The target is a bacterial inorganic diphosphatase, an enzyme that splits pyrophosphate into phosphate. Its binding site for this nanobody is built mostly from loops, which mix many aspartates with aromatic and a few basic side chains.

Target sequence: MKVVNHEFWEEITQITTAQQVIIDRPKGQPHPHYPEMIYPLDYGYIENTSASDGGGIDVWVGSLQTKMLTGILCTFDTLKRDAEIKLLLACSARDVETIINFHDHAMKILYIPKPKD

Starting nanobody (VHH): QVQLVETGGGLVQPGGSLRLSCTASGFTGRRRDLNWVRQAPGKGLEWLSGISGNGGSTYYADSVKGRFTISRDNAKNTLYLQMNSLQPDDTAVYFCAKEFPGLGLPFTVAGLDIWGQGTQVTVSS

Predicted complex (target, then binder):
């Protein structure tokens, strides 16, 4: 990344620490109609947030011990022509690989790690 | 927790019309694409139609395109399916279902994780 906007990362980090993360798809939960499809990590949203469609900002929670923002995923659904940002909390590089591989191939994903200071 | 309740099913003659409604309760502000699915007697689940969270995009299976119209009223947390030119093959239990975010399985039953109880539609003379 050639340009780093510290305000972007600061504001998102503050939201992830100040607001409650609601997990509504726990790791290990099977899909109700496809029991072989098992959620590989906790997935949910940030309470008191709103994306442009009126839903909360989505979050994957990884395996690291410290629950801090580690990056974001930008997803583009090529069939719906729909783009979203998903936050990554406590996600190791291995967690990110797991999350990307969980998605269907029609979903294109850009991973942006949080810059280190 | 979100609960989805379908209403508006019933008996209709071939060529007739029905409008189904799906009302969400327990909504906590998490809005996703909503969809209609049906299950005919002795058959599997068939995805029919979807609508984006803000209502700006609509999608249809080929089997219902041109006959069915999906819409939503977000102020009322209600999803609609207007069904025209109904035929006996449209006889089924109709479900509304909420898209599971993060899967990227559009236009499929597999991409839907919260389901209503269903409403019966019977097309018979």
């Amino acid at each position: 990344m050639k340009v780093v906007n510290h305000e972007f990362w600061e504001e998102i980090t503050q939201i992830t620490t100040a607001q409650q993360v609601i997990i509504d798809r726990p790791k290990g939960q099977p899909h109700p109609h496809y029991p072989e499809m098992i959620y590989p990590l906790d997935y949910g949203y940030i309470e008191n947030t709103s994306a442009s469609d009126g839903g909360g900002i989505d979050v994957w929670v990884g395996s690291l011990q410290t629950k801090m923002l580690t990056g974001i995923l930008c997803t583009f659904d090529t069939l719906k022509r729909d783009a979203e940002i998903k936050l990554l909390l406590a996600c190791s590089a291995r967690d990110v690989e797991t999350i990307i591989n969980f998605h269907d191939h029609a979903m294109k994903i850009l991973y942006i790690p949080k810059p280190k200071d | 927790q979100v609960q989805l309740v379908e209403t508006g099913g019933g008996l209709v003659q071939p060529g007739g019309s029905l409008r189904l409604s799906c009302t969400a309760s327990g909504f906590t502000g998490r809005r996703r694409d909503l969809n209609w699915v049906r299950q005919a007697p002795g058959k599997g689940l068939e995805w029919l139609s979807g609508i984006s969270g803000n209502g700006g995009s609509t999608y249809y299976a080929d089997s219902v395109k041109g006959r069915f119209t999906i819409s939503r009223d977000n102020a009322k947390n209600t999803l609609y399916l207007q069904m025209n030119s109904l035929q006996p093959d449209d006889t089924a239990v109709y479900f509304c279902a909420k898209e599971f975010p993060g899967l990227g399985l559009p236009f499929t039953v597999a991409g839907l994780d919260i389901w209503g109880q269903g409403t019966q539609v019977t097309v018979s003379s």

All structures and outcomes here are computed predictions, with no affinity measurements behind them. Residues are numbered sequentially along each chain, not by an antibody scheme. Each candidate is compared with the parent sequence, the best design up to that point.

## Tyrosine at 99

What does E99Y do to a binder whose CDR3 glutamate forms a salt bridge with target K80?

It is predicted to impair binding. No reliable pose emerges, but losing the charge that pairs with the lysine is a plausible cause.

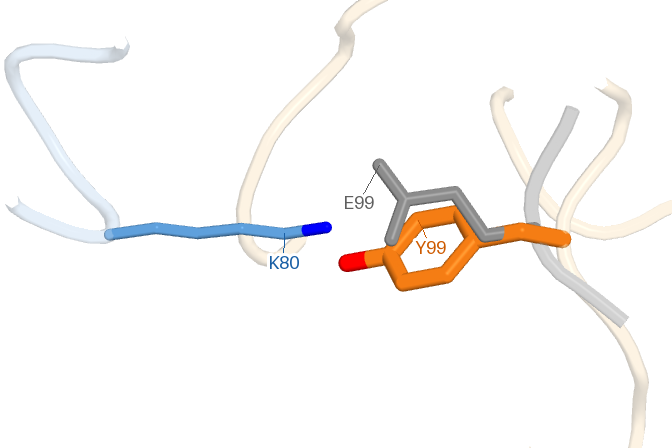
E99Y is shown with the old side chain in gray, the new one in orange and target K80 in blue. Here and below, any dashes link polar atoms that lie close in one sampled model; the text goes by what most predictions agree on, which may be fewer bonds.

## Tyrosine at 104

Binder G104, in CDR3, only grazes target D77, D104 and M107. How does G104Y fare?

It scores below the parent sequence, and its placement is uncertain. The loop may need glycine's flexibility or lack room for a ring.

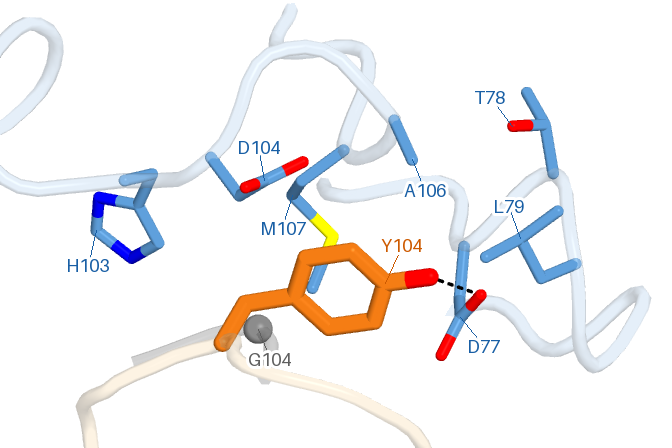
G104Y appears among target residues including D77, D104 and M107.

## Phenylalanine at 30

In CDR1, R30 forms salt bridges with target D24 and D58 and rests on Y45. What follows from R30F?

The score is about level, so the parent sequence stays. The phenylalanine finds no lasting contact, while binder T28 gains packing on target Y45, perhaps offsetting the loss.

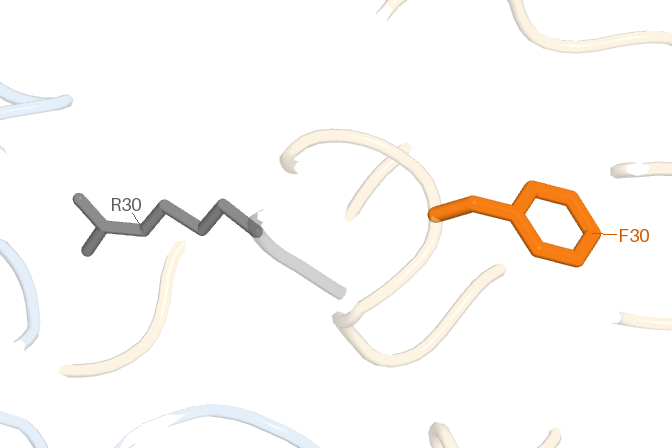
R30F is shown with the old binder overlaid on the new pose and no target residue near enough to draw.

## Arginine at 107

How does F107R affect a CDR3 position that lies against target L79 and K80?

The candidate is inferior by the score. It cannot be placed with confidence, though a positive charge beside the target's lysine may be unfavorable.

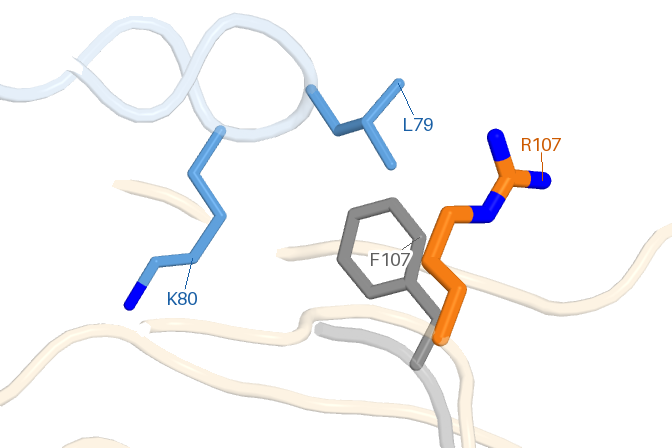
F107R is drawn beside target L79 and K80.

## Glutamate at 110

CDR3 residue A110 touches target Y34 and hydrogen-bonds through its backbone to H31. What does A110E bring?

It scores above the parent sequence and is carried forward. The glutamate keeps the same contacts, so they do not explain the gain.

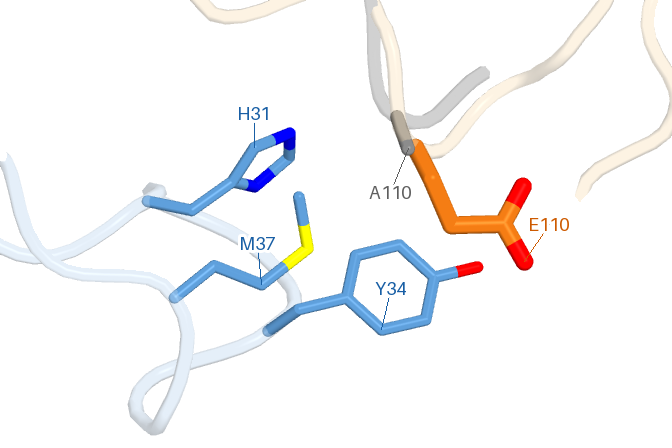
A110E is shown with target H31, Y34 and M37.

## Serine at 101

What happens when P101S replaces the CDR3 proline resting on target Y43?

The candidate scores far below its parent and has no dependable pose. Proline restricts the backbone and offers a nonpolar ring, and serine probably gives up both benefits.

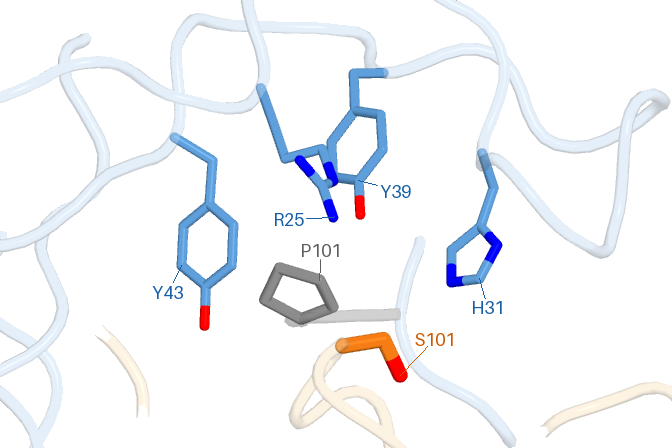
P101S appears with target R25, H31, Y39 and Y43.

## Lysine at 30

In the current parent sequence, binder R30 only brushes target G55, G56 and D58. How does R30K compare?

The swap is predicted to improve binding and is kept alongside A110E. The lysine forms salt bridges with target D53 and D58, lies against Y45, G55 and G56, and hydrogen-bonds to the G56 backbone and, through its own backbone, to Y45. Its smaller charged tip may fit this acidic patch better.

Elsewhere, binder R32 gains a salt bridge to target D24, and binder N54 hydrogen-bonds to the target backbone at S52 and D53. Binder E99 loses target K80, and binder L103 loses target M37.

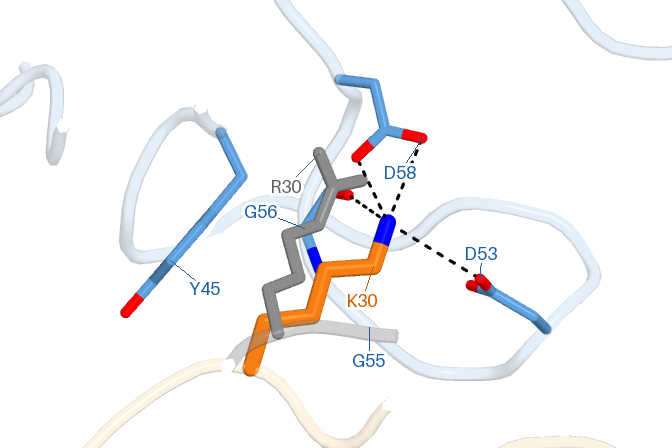
R30K is shown with target Y45, D53, G55, G56 and D58, the old binder overlaid on the new pose.

## Phenylalanine at 29

G29, in CDR1, has only glancing contact with target Y45. What is the effect of G29F?

It is far inferior by the score. The ring has no steady partner, and although binder L103 regains target M37, binder N54 and Y59 lose their packing on target G54 and K80, respectively. Replacing glycine may distort the loop and shift the binder.

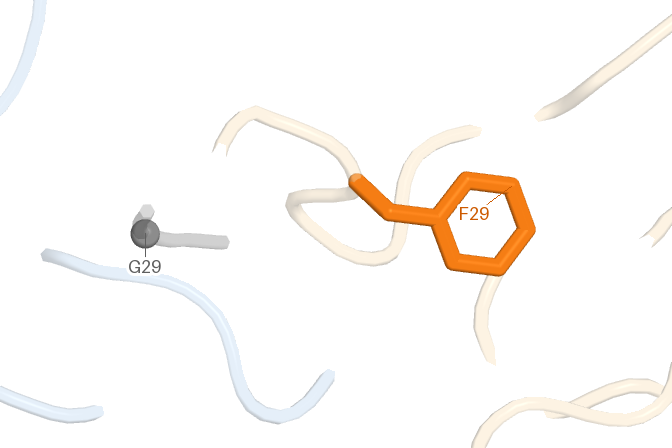
G29F is shown with the old binder overlaid on the new pose and no target residue within drawing range.

## Valine at 113

Binder D113, in CDR3, makes a salt bridge to target R25 and sits against P32. Where does D113V land?

It scores far below the parent sequence. The pose is unresolved, but valine cannot pair with arginine's charge, which likely matters.

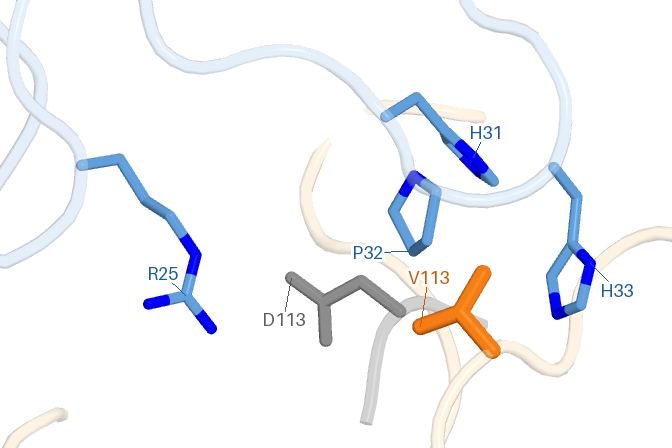
D113V is drawn with target R25, H31, P32 and H33.

## Tryptophan at 101

Binder P101 now rests on target R25 and Y43, with a backbone hydrogen bond to Y39. What does P101W do?

It is predicted to impair binding severely. No trustworthy pose results; the large ring may crowd the site while the loop loses proline's constraint.

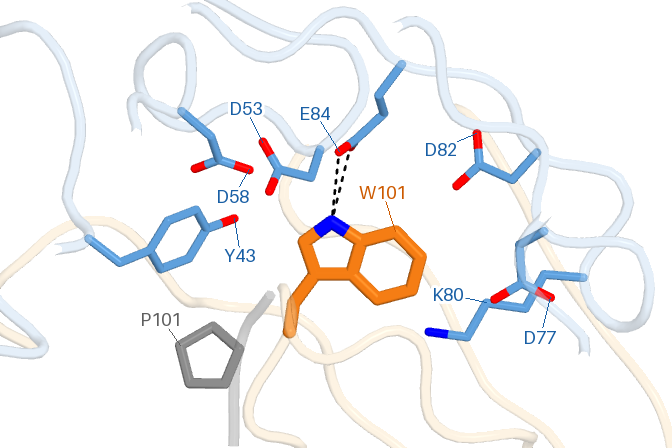
P101W appears among target residues including Y43, D53, D58 and K80.

## Serine at 101 with K30 present

With those same proline contacts to target R25, Y39 and Y43, how does P101S fare in a parent carrying R30K?

Again it scores far below, without a settled pose. The apparent need for proline persists despite the change in CDR1.

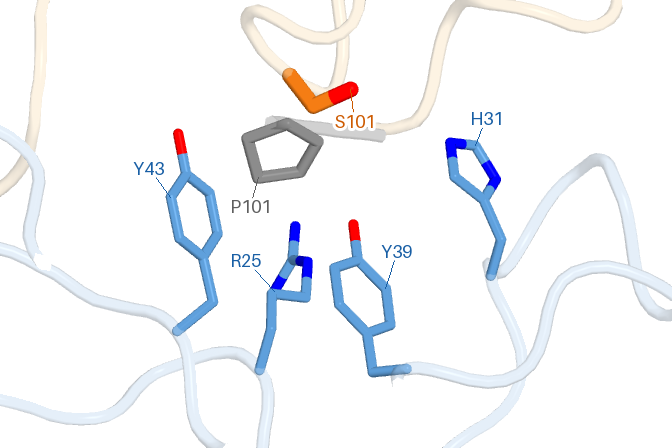
P101S is shown beside target R25, H31, Y39 and Y43.

## Isoleucine at 103

CDR3 residue L103 leans on target F102 and shares a backbone-to-backbone hydrogen bond with target D104. What comes of L103I?

This candidate is superior by the score and becomes the parent sequence. Isoleucine keeps both contacts and adds packing on target H103, suggesting that branching nearer the backbone suits this surface.

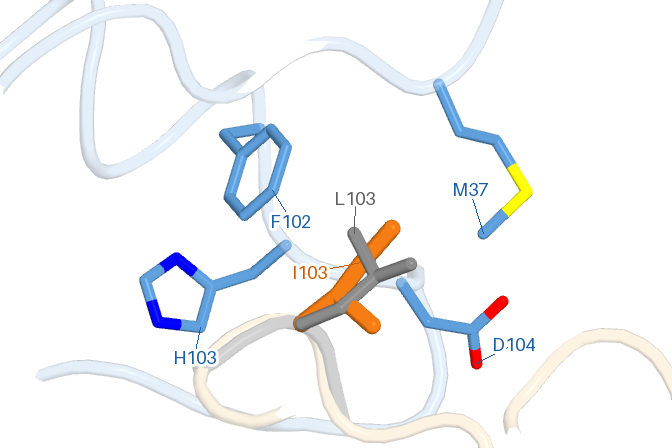
L103I is drawn with target M37, F102, H103 and D104.

## Phenylalanine at 105

How does L105F turn out, where the CDR3 leucine lies against target D104?

It scores below the parent sequence. The new residue keeps that contact, adds a backbone hydrogen bond to it and reaches target M37, while binder G102 gains a backbone hydrogen bond to target K86. However, binder I103 loses target H103, which may outweigh the additions.

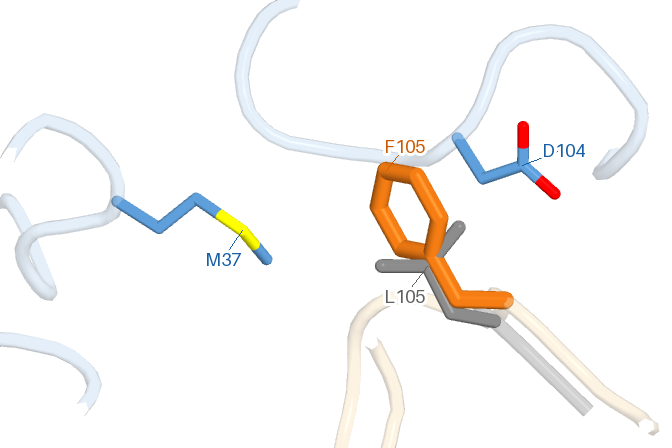
L105F appears next to target M37 and D104.

## Glycine at 107

What happens when F107G removes the binder ring resting on target L79 and K80?

The score is essentially unchanged, and the swap is not kept. Glycine scarcely reaches target L79, but binder Y59 now settles against that leucine and may compensate.

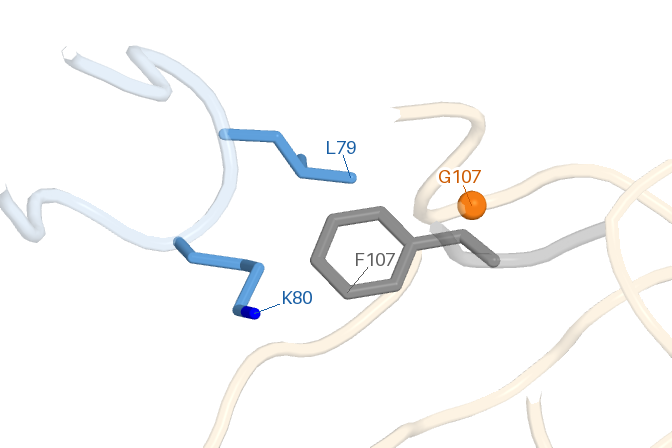
F107G is shown with target L79 and K80.

## Glutamine at 101

Binder P101 still contacts target R25, Y39 and Y43. How does P101Q compare?

By the score it is far inferior. Glutamine retains only target Y43, and binder D113 loses target P32. Binder L45 gains target H33 and binder E99 gains target R25 and K80, but these apparently cannot replace proline's fit and rigidity.

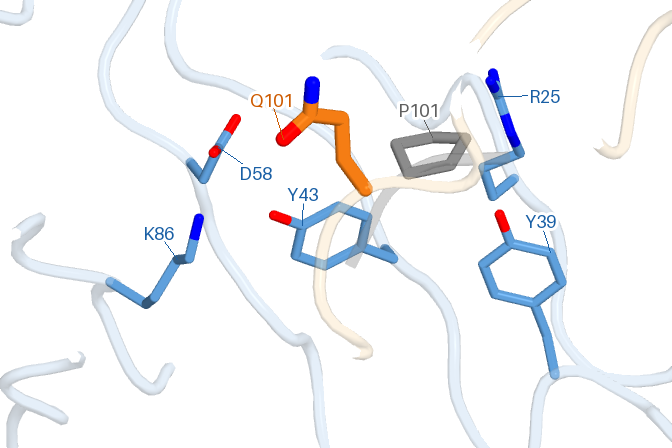
P101Q is drawn with target R25, Y39, Y43, D58 and K86.

## Glycine at 103

Binder I103 sits against target F102 and H103 and bonds to the D104 backbone. What does I103G change?

It is predicted to impair binding greatly. Glycine merely skims target K86, F102 and H103, and binder P101 and G102 lose their backbone hydrogen bonds to target Y39 and H103, respectively. Some contacts form elsewhere, but the side chain seems to anchor this stretch of CDR3.

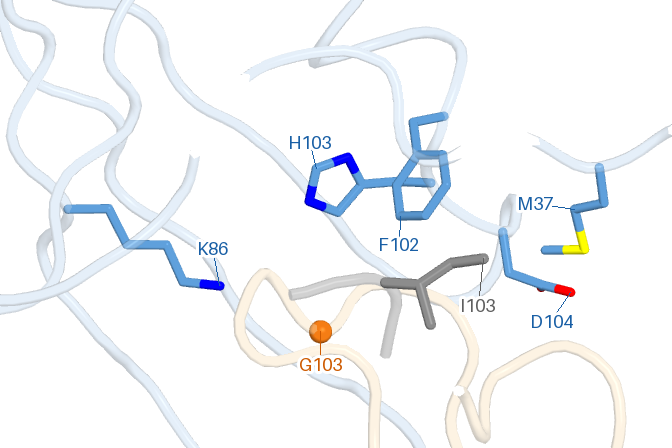
I103G appears with target M37, K86, F102, H103 and D104.

## Tryptophan at 107

What does F107W do where the binder's phenylalanine meets target L79 and K80?

It scores far below the parent sequence. Tryptophan touches the same residues, so the contacts leave the drop unexplained; its extra bulk may be hard to accommodate.

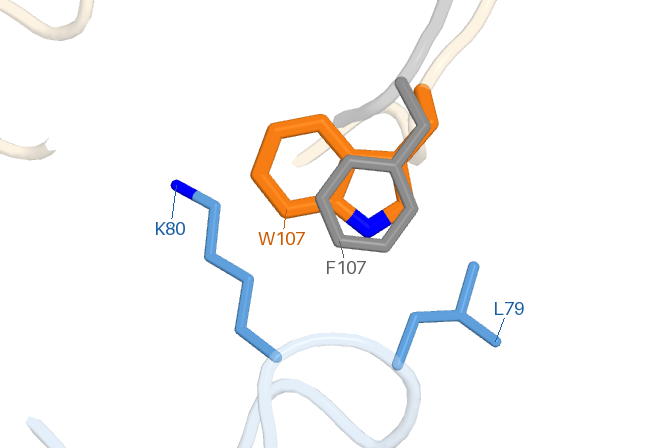
F107W is shown beside target L79 and K80.

## What the target wants from a binder

The best design is R30K+L103I+A110E. It scores far above the start, and its predicted interface is moderately confident.

Final sequence: QVQLVETGGGLVQPGGSLRLSCTASGFTGKRRDLNWVRQAPGKGLEWLSGISGNGGSTYYADSVKGRFTISRDNAKNTLYLQMNSLQPDDTAVYFCAKEFPGIGLPFTVEGLDIWGQGTQVTVSS

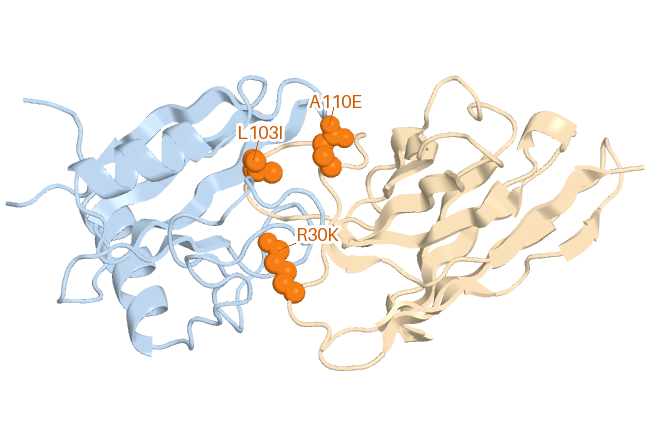
The whole final complex shows the target in pale blue, the binder in pale orange and the changed side chains as orange spheres.

The predictions favor positive CDR1 side chains facing the target's aspartates: lysine at binder position 30 for target D53 and D58, with binder R32 pairing with target D24 and D58. In CDR3 they favor proline at 101 against target R25 and Y43, isoleucine at 103 against target F102 and H103, and aspartate at 113 opposite target R25. Glutamate is preferred over alanine at binder position 110, for no evident contact reason.

The predictions disfavor replacing binder P101, stripping the side chain from 103 or the charge from 99 or 113, and putting aromatic rings at 29, 104 or 105. Binder position 107 tolerates phenylalanine or glycine, but not arginine or tryptophan. Throughout, a close fit appears to count for more than added bulk.